Student: How does a minibinder grip a site where greasy and aromatic side chains lie among charges of both signs? The target is a bacterial protein of the nuclear transport factor 2 family.

Target sequence: MDELTVLLDKQAIKEVTDLFSTLDDEKAVAEQMKLLTDDAEITAYMGDSLYSSMRGKADIESTFTRLLGDFDGVYHLNGQLTLNRLTRDEAEGMLYCHVVLVEKQNDKTIIHNNYGRYEDSYVKRDGRWLLRKRTARFTVTDSREQEGAASE

Starting binder: GRRKLTDEELARIARKYGLERAQFLYLQVKNQKNPTKRQKKRAKKALKALEEAADNDPEFLEEEE

Computed backbone of the complex, before any changes:
């Protein structure tokens, strides 16, 4: 595989992972599903605890729709992507992330910070890179309440 | 009496009954050092909701003499 093809593949994979997160923030779940293979699997851990294990687009779509619908805000910041393997049509890598989920309760805002990594597998089909498998591991989590403050 | 549900069982219950937010809240506190009293109260309520769903589901019921 020539150097230009490798560069384009790396860029396309980064775009897929970043767009997936952007669409999550927009709660555009139907559009997110277009970035997955039909048989995609997503598993998520919080610390050592299994949080979710989803198989296939329908399962992922329904689960994301319910989860994201319960939060008033969703924010992803993706960081370094390191590919451990890249072939003509397959890739594996790790992507660091910070995921913020916001909920409002009465007059308070609760901010949930989740820091972690995605262990990803990708495939190229019909000239497009797609996410086939993701294991999300959120190793640092911290939630805090914002209280209202009166001006004096 | 009833055994403690595993993380996998809690995940299955959450998916089946649309309680993923309750599961999230429980796990967030479980994995946080020094949670506040309010956080612990919310986590306990969240876990209770998951356990009540499990109590009403034949898949998670066990036979007892």

Tutor: It has to cover the nonpolar surface while giving nearby polar groups suitable partners. All the structures and binding effects here come from computation rather than measurement.

Student: The first round is R21H+F24M, in the binder's second helix. R21 touches target D70 and forms a salt bridge with E103, while F24 lies against the target's M46, Y51, F71, L101 and H112. What happens?

Tutor: Computed binding holds about level, so the starting design stays. H21 hydrogen-bonds to E103 and touches D70 and F71, while M24 loses M46 and L101. New hydrogen bonds elsewhere may offset that loss.

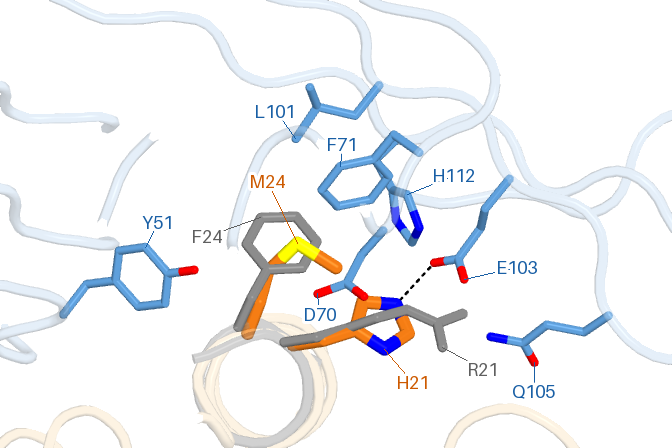
R21H+F24M near target Y51, F71 and E103, with old side chains gray, new ones orange and target residues blue. Here and below, any dashes link polar atoms that lie close in one sampled model; the discussion ignores those that don't recur across predictions.

Student: What about E20L+L25M, in the same helix? E20 pairs with target R66, and L25 only grazes E103 and H112.

Tutor: The modelled interface is essentially unchanged, and neither mutation is kept. L20 rests against target R66 and L67, and its backbone bonds to Y51, perhaps making up for the salt bridge. M25 remains peripheral.

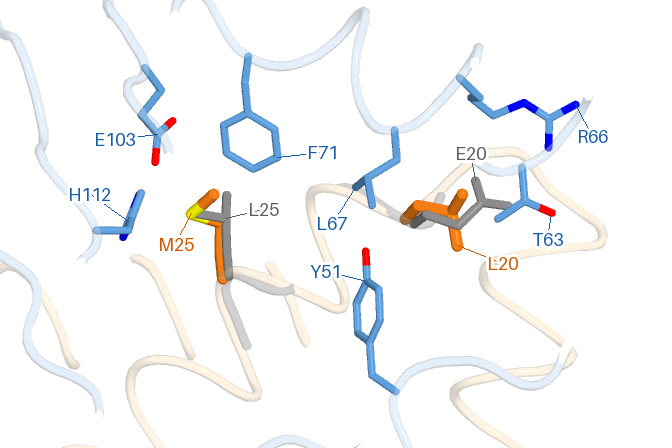
E20L+L25M with target Y51, R66, L67 and E103.

Student: And F24Y+Q28M? F24 sits in that largely nonpolar patch, and Q28 touches target M46 and hydrogen-bonds to N114 and S143.

Tutor: The pair is predicted to strengthen binding, making this the best design so far. Y24 keeps the ring's contacts and adds a hydrogen bond to target N114, while M28 lies against M46, H112, T141 and D142. Tyrosine plausibly takes over glutamine's polar job as methionine adds packing, but the credit belongs to the pair.

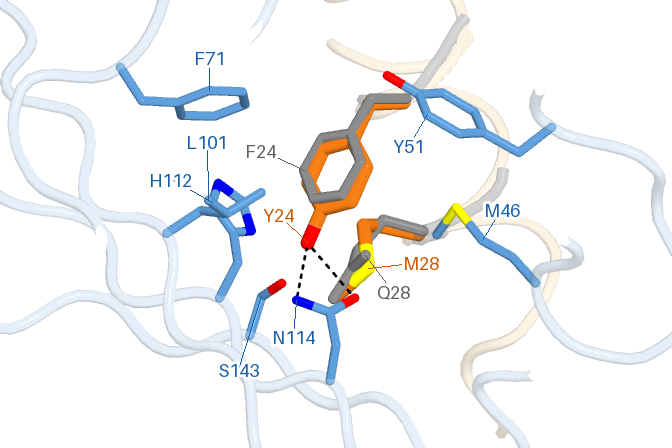
F24Y+Q28M among target M46, Y51, H112, N114 and S143.

Student: With those two carried forward, what does R21D+Q32K do? R21 still pairs with target E103, and Q32, in a binder loop, just brushes D142 and S143.

Tutor: Computed binding goes down. K32 gains a salt bridge with target D142, but D21 loses the one with E103 and puts a negative charge beside D70. Repulsion is a likely cause, though the two mutations aren't separated.

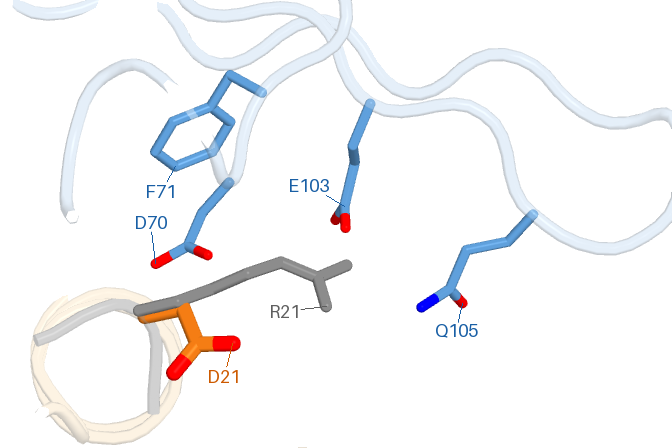
R21D beside target D70, F71 and E103.

Student: Next is R15F+R21G. R15, in the binder's first helix, pairs with target D59 and hydrogen-bonds to the backbone of S53. R21 spans D70 and E103.

Tutor: The modelled interface deteriorates sharply. F15 leans on target D59, and the backbones of F15 and G21 bond to R66 and D70 respectively. Both salt bridges and the S53 bond vanish, which probably hurts, and glycine also tends to loosen helices.

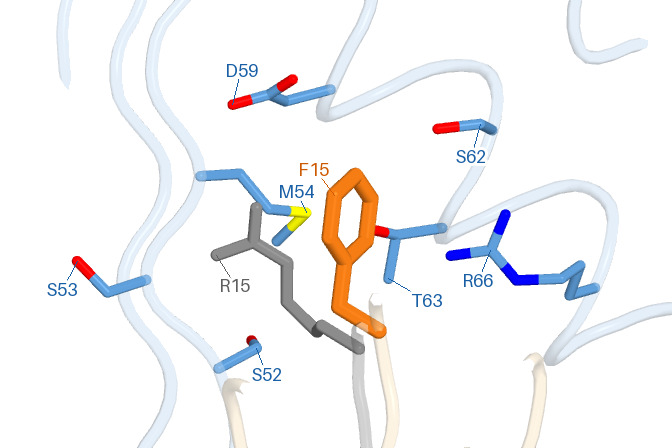
R15F with target S53, D59, T63 and R66.

Student: How does E8D+E20R fare? E8, in the first helix, rests on target L50. E20 touches T63, pairs with R66 and bonds to Y51 through its backbone.

Tutor: It is predicted to weaken binding. The shorter D8 hardly reaches L50. R20 settles against target Y51 and S52 without the R66 salt bridge, and binder K30 loses its bond to S49. Reduced packing or a positive charge near R66 could be responsible.

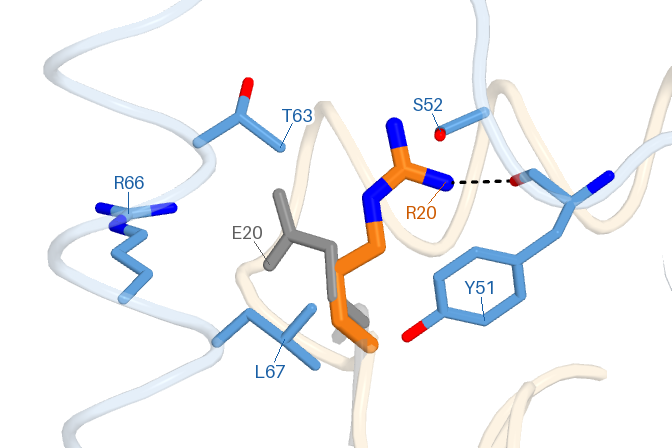
E20R near target Y51, S52 and R66.

Student: What of R38V, in the third helix? R38 pairs with target E145 but also lies against the positive K108.

Tutor: Computed binding hardly moves, so R38 stays. V38 has no lasting contact with the target. The arginine's attraction and repulsion may roughly cancel.

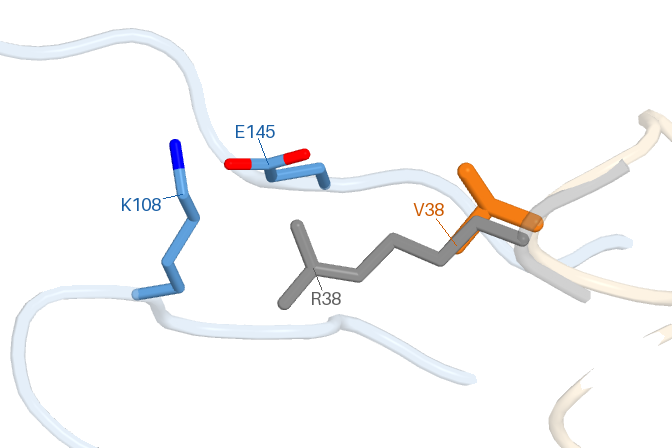
R38V with target K108 and E145.

Student: Then R15N+Q39N? R15 holds target D59 and S53, while Q39, in the third helix, only skims S143.

Tutor: Computed binding falls steeply. N15 hydrogen-bonds to target T63 and, through its backbone, to R66, but gives up both original partners. N39 makes no steady contact, and binder M28 loses its packing on M46, T141 and D142. The damage seems to spread beyond the mutated positions.

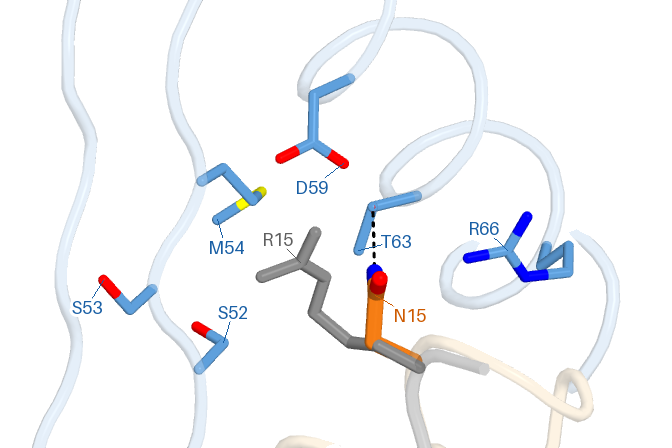
R15N near target S53, D59 and T63.

Student: What if R15L alone replaces that arginine, with its links to target D59 and S53?

Tutor: The modelled interface deteriorates. L15 touches target T63 and its backbone bonds to R66, but both links are gone. This isolates position 15, and all three replacements fit the inference that it needs arginine's reach and positive charge.

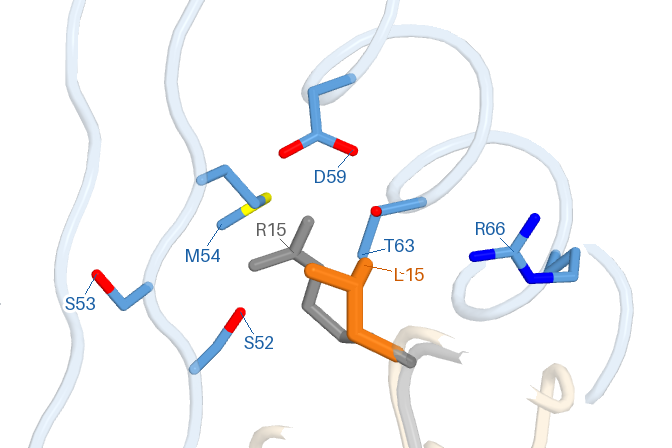
L15, from R15L, with target S53, D59 and T63.

Student: And E8A+Y24E? E8 contacts target L50, and Y24 fills the patch around Y51 and F71 while bonding to N114.

Tutor: These are predicted to weaken binding greatly. No reliable binding pose emerges, so there are no new contacts to describe. Swapping a well-packed ring for a charge in nonpolar surroundings is probably costly, although E8A may contribute.

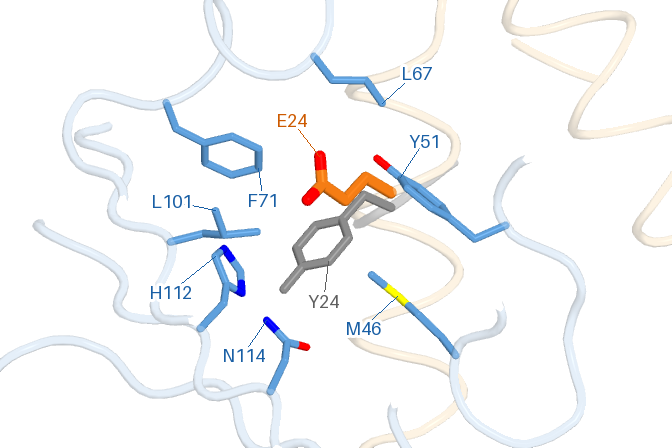
Y24E amid target M46, Y51, F71, L101 and N114.

Student: How about Y24W? The tyrosine touches target M46, Y51, F71, L101, H112 and N114.

Tutor: Computed binding drops. W24 keeps four of those neighbors but loses M46 and N114, and binder E20 and Q23 lose hydrogen bonds to Y51. Despite some gains nearby, the larger ring appears to nudge the helix out of its preferred seat.

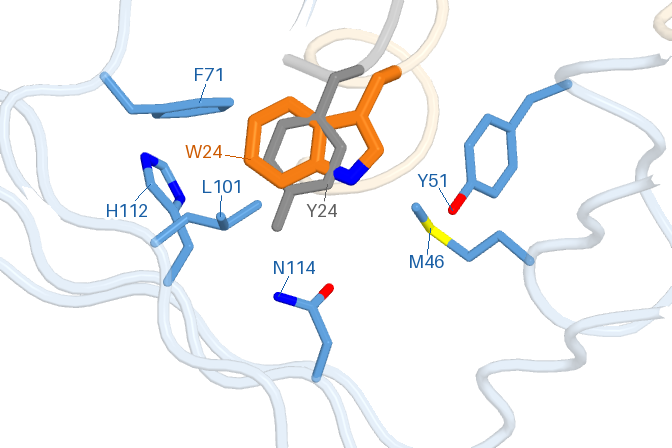
Y24W with target M46, Y51, H112 and N114.

Student: What does R42Y do? R42 reaches from the third helix to form a salt bridge with target E103.

Tutor: That mutation is predicted to weaken binding. Y42 lies against target Q105 instead. A neutral ring apparently cannot repay the lost charge pair, even with binder R21 available to partner E103.

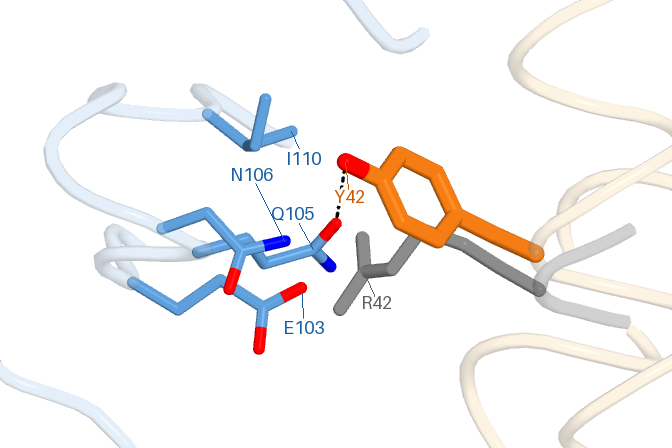
R42Y near target E103 and Q105.

Student: Now E20D+L25N. E20 contacts target Y51, T63 and R66, while L25 scarcely meets E103 and H112.

Tutor: The modelled interface deteriorates. D20 still pairs with target R66, but sits near the negative D70 and loses Y51 and T63. N25 stays marginal. Since leucine was tolerated at 20, fit may matter more there than the salt bridge. Both new residues also favor helices less than the old ones.

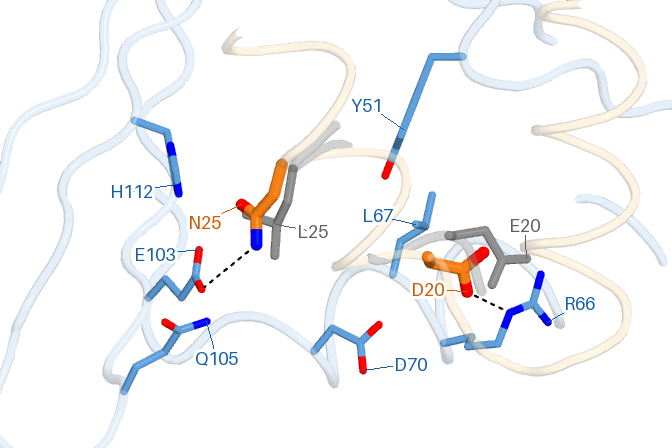
E20D+L25N with target Y51, R66, D70 and E103.

Student: What about R21A+Y24F? R21 touches target D70 and pairs with E103, and Y24 bonds to N114 from within the nonpolar patch.

Tutor: Computed binding stays about the same, so the best design so far stands. A21 still touches D70, and F24 keeps the ring's contacts except N114. Binder E20 gains packing on R66 and L67, and Q32 bonds to the backbone of S143, possibly compensating. Neither the E103 pair at 21 nor the hydroxyl at 24 looks indispensable.

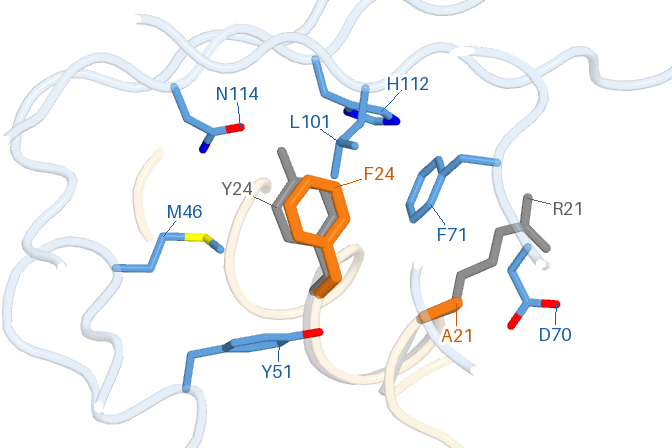
R21A+Y24F with target Y51, D70, F71 and N114.

Student: And R21I+Q39Y? R21 has its contacts with target D70 and E103, and Q39 barely reaches S143.

Tutor: The modelled interface deteriorates badly. I21 touches target D70 and F71, while Y39 lies on I110 and S143 and bonds to the backbone of E145. The contacts don't explain so large a drop, given that alanine also gave up E103, and neither mutation can be singled out.

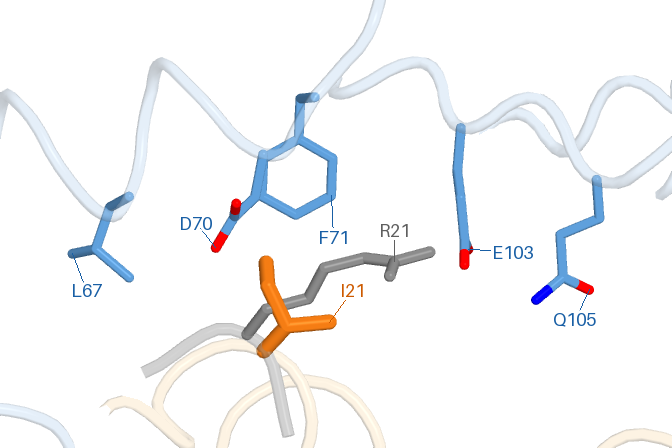
R21I near target D70, F71 and E103.

Student: What happens with R21K? Again the arginine lies on target D70 and pairs with E103.

Tutor: Computed binding goes up, and the mutation is kept. K21 retains the salt bridge, packs against target D70, F71 and E103, and hydrogen-bonds to the backbone of D70. Its slimmer side chain probably fits this acidic spot more closely while preserving the charge.

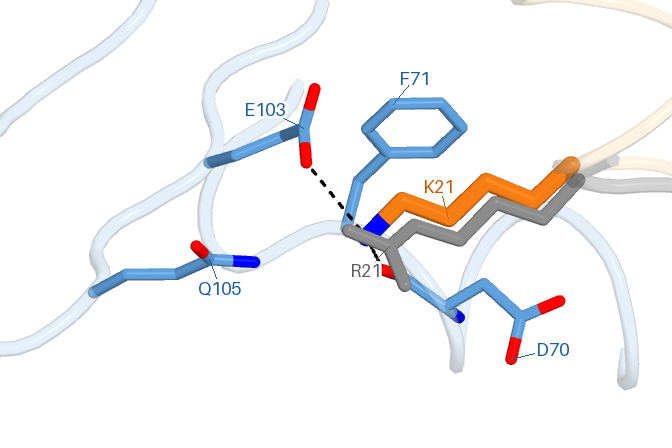
R21K with target D70, F71 and E103.

Student: Which design is best overall?

Tutor: The one carrying R21K+F24Y+Q28M. It is predicted to bind far more strongly than the start, with a confidently modelled interface.

Final binder: GRRKLTDEELARIARKYGLEKAQYLYLMVKNQKNPTKRQKKRAKKALKALEEAADNDPEFLEEEE

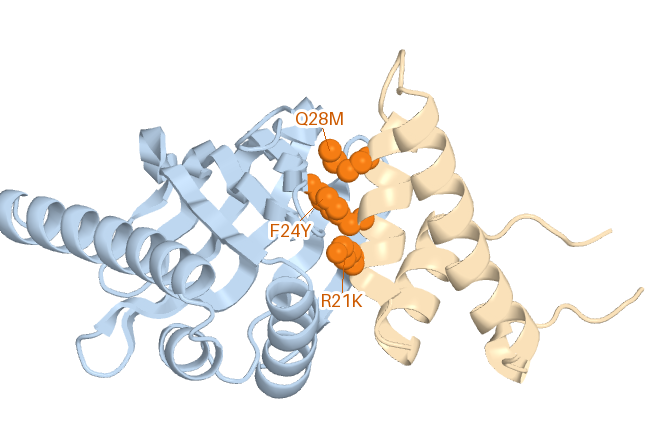
The final complex, with the target pale blue, the binder pale orange and side chains that differ from the start as orange spheres.

Student: So what does this target want from a binder?

Tutor: The predictions favor a single aromatic ring at binder position 24, against target M46, Y51, F71, L101 and H112, with tyrosine plus M28 the best combination seen. Binder Q23, L27, K30 and N31 also contact the target stretch from M46 to Y51, though they are never varied.

Around that core, they favor positive side chains facing the target's acids: R15 for D59, R42 for E103, and lysine at 21 between D70 and E103. Position 20 tolerates glutamate or leucine beside target R66, and the side chain at 38 seems dispensable.

They argue against removing R15 or R42, or enlarging position 24 to tryptophan. With less certainty, because those mutations come in pairs, they also disfavor an acid at 21 or 24, arginine or aspartate at 20, and isoleucine at 21 together with tyrosine at 39.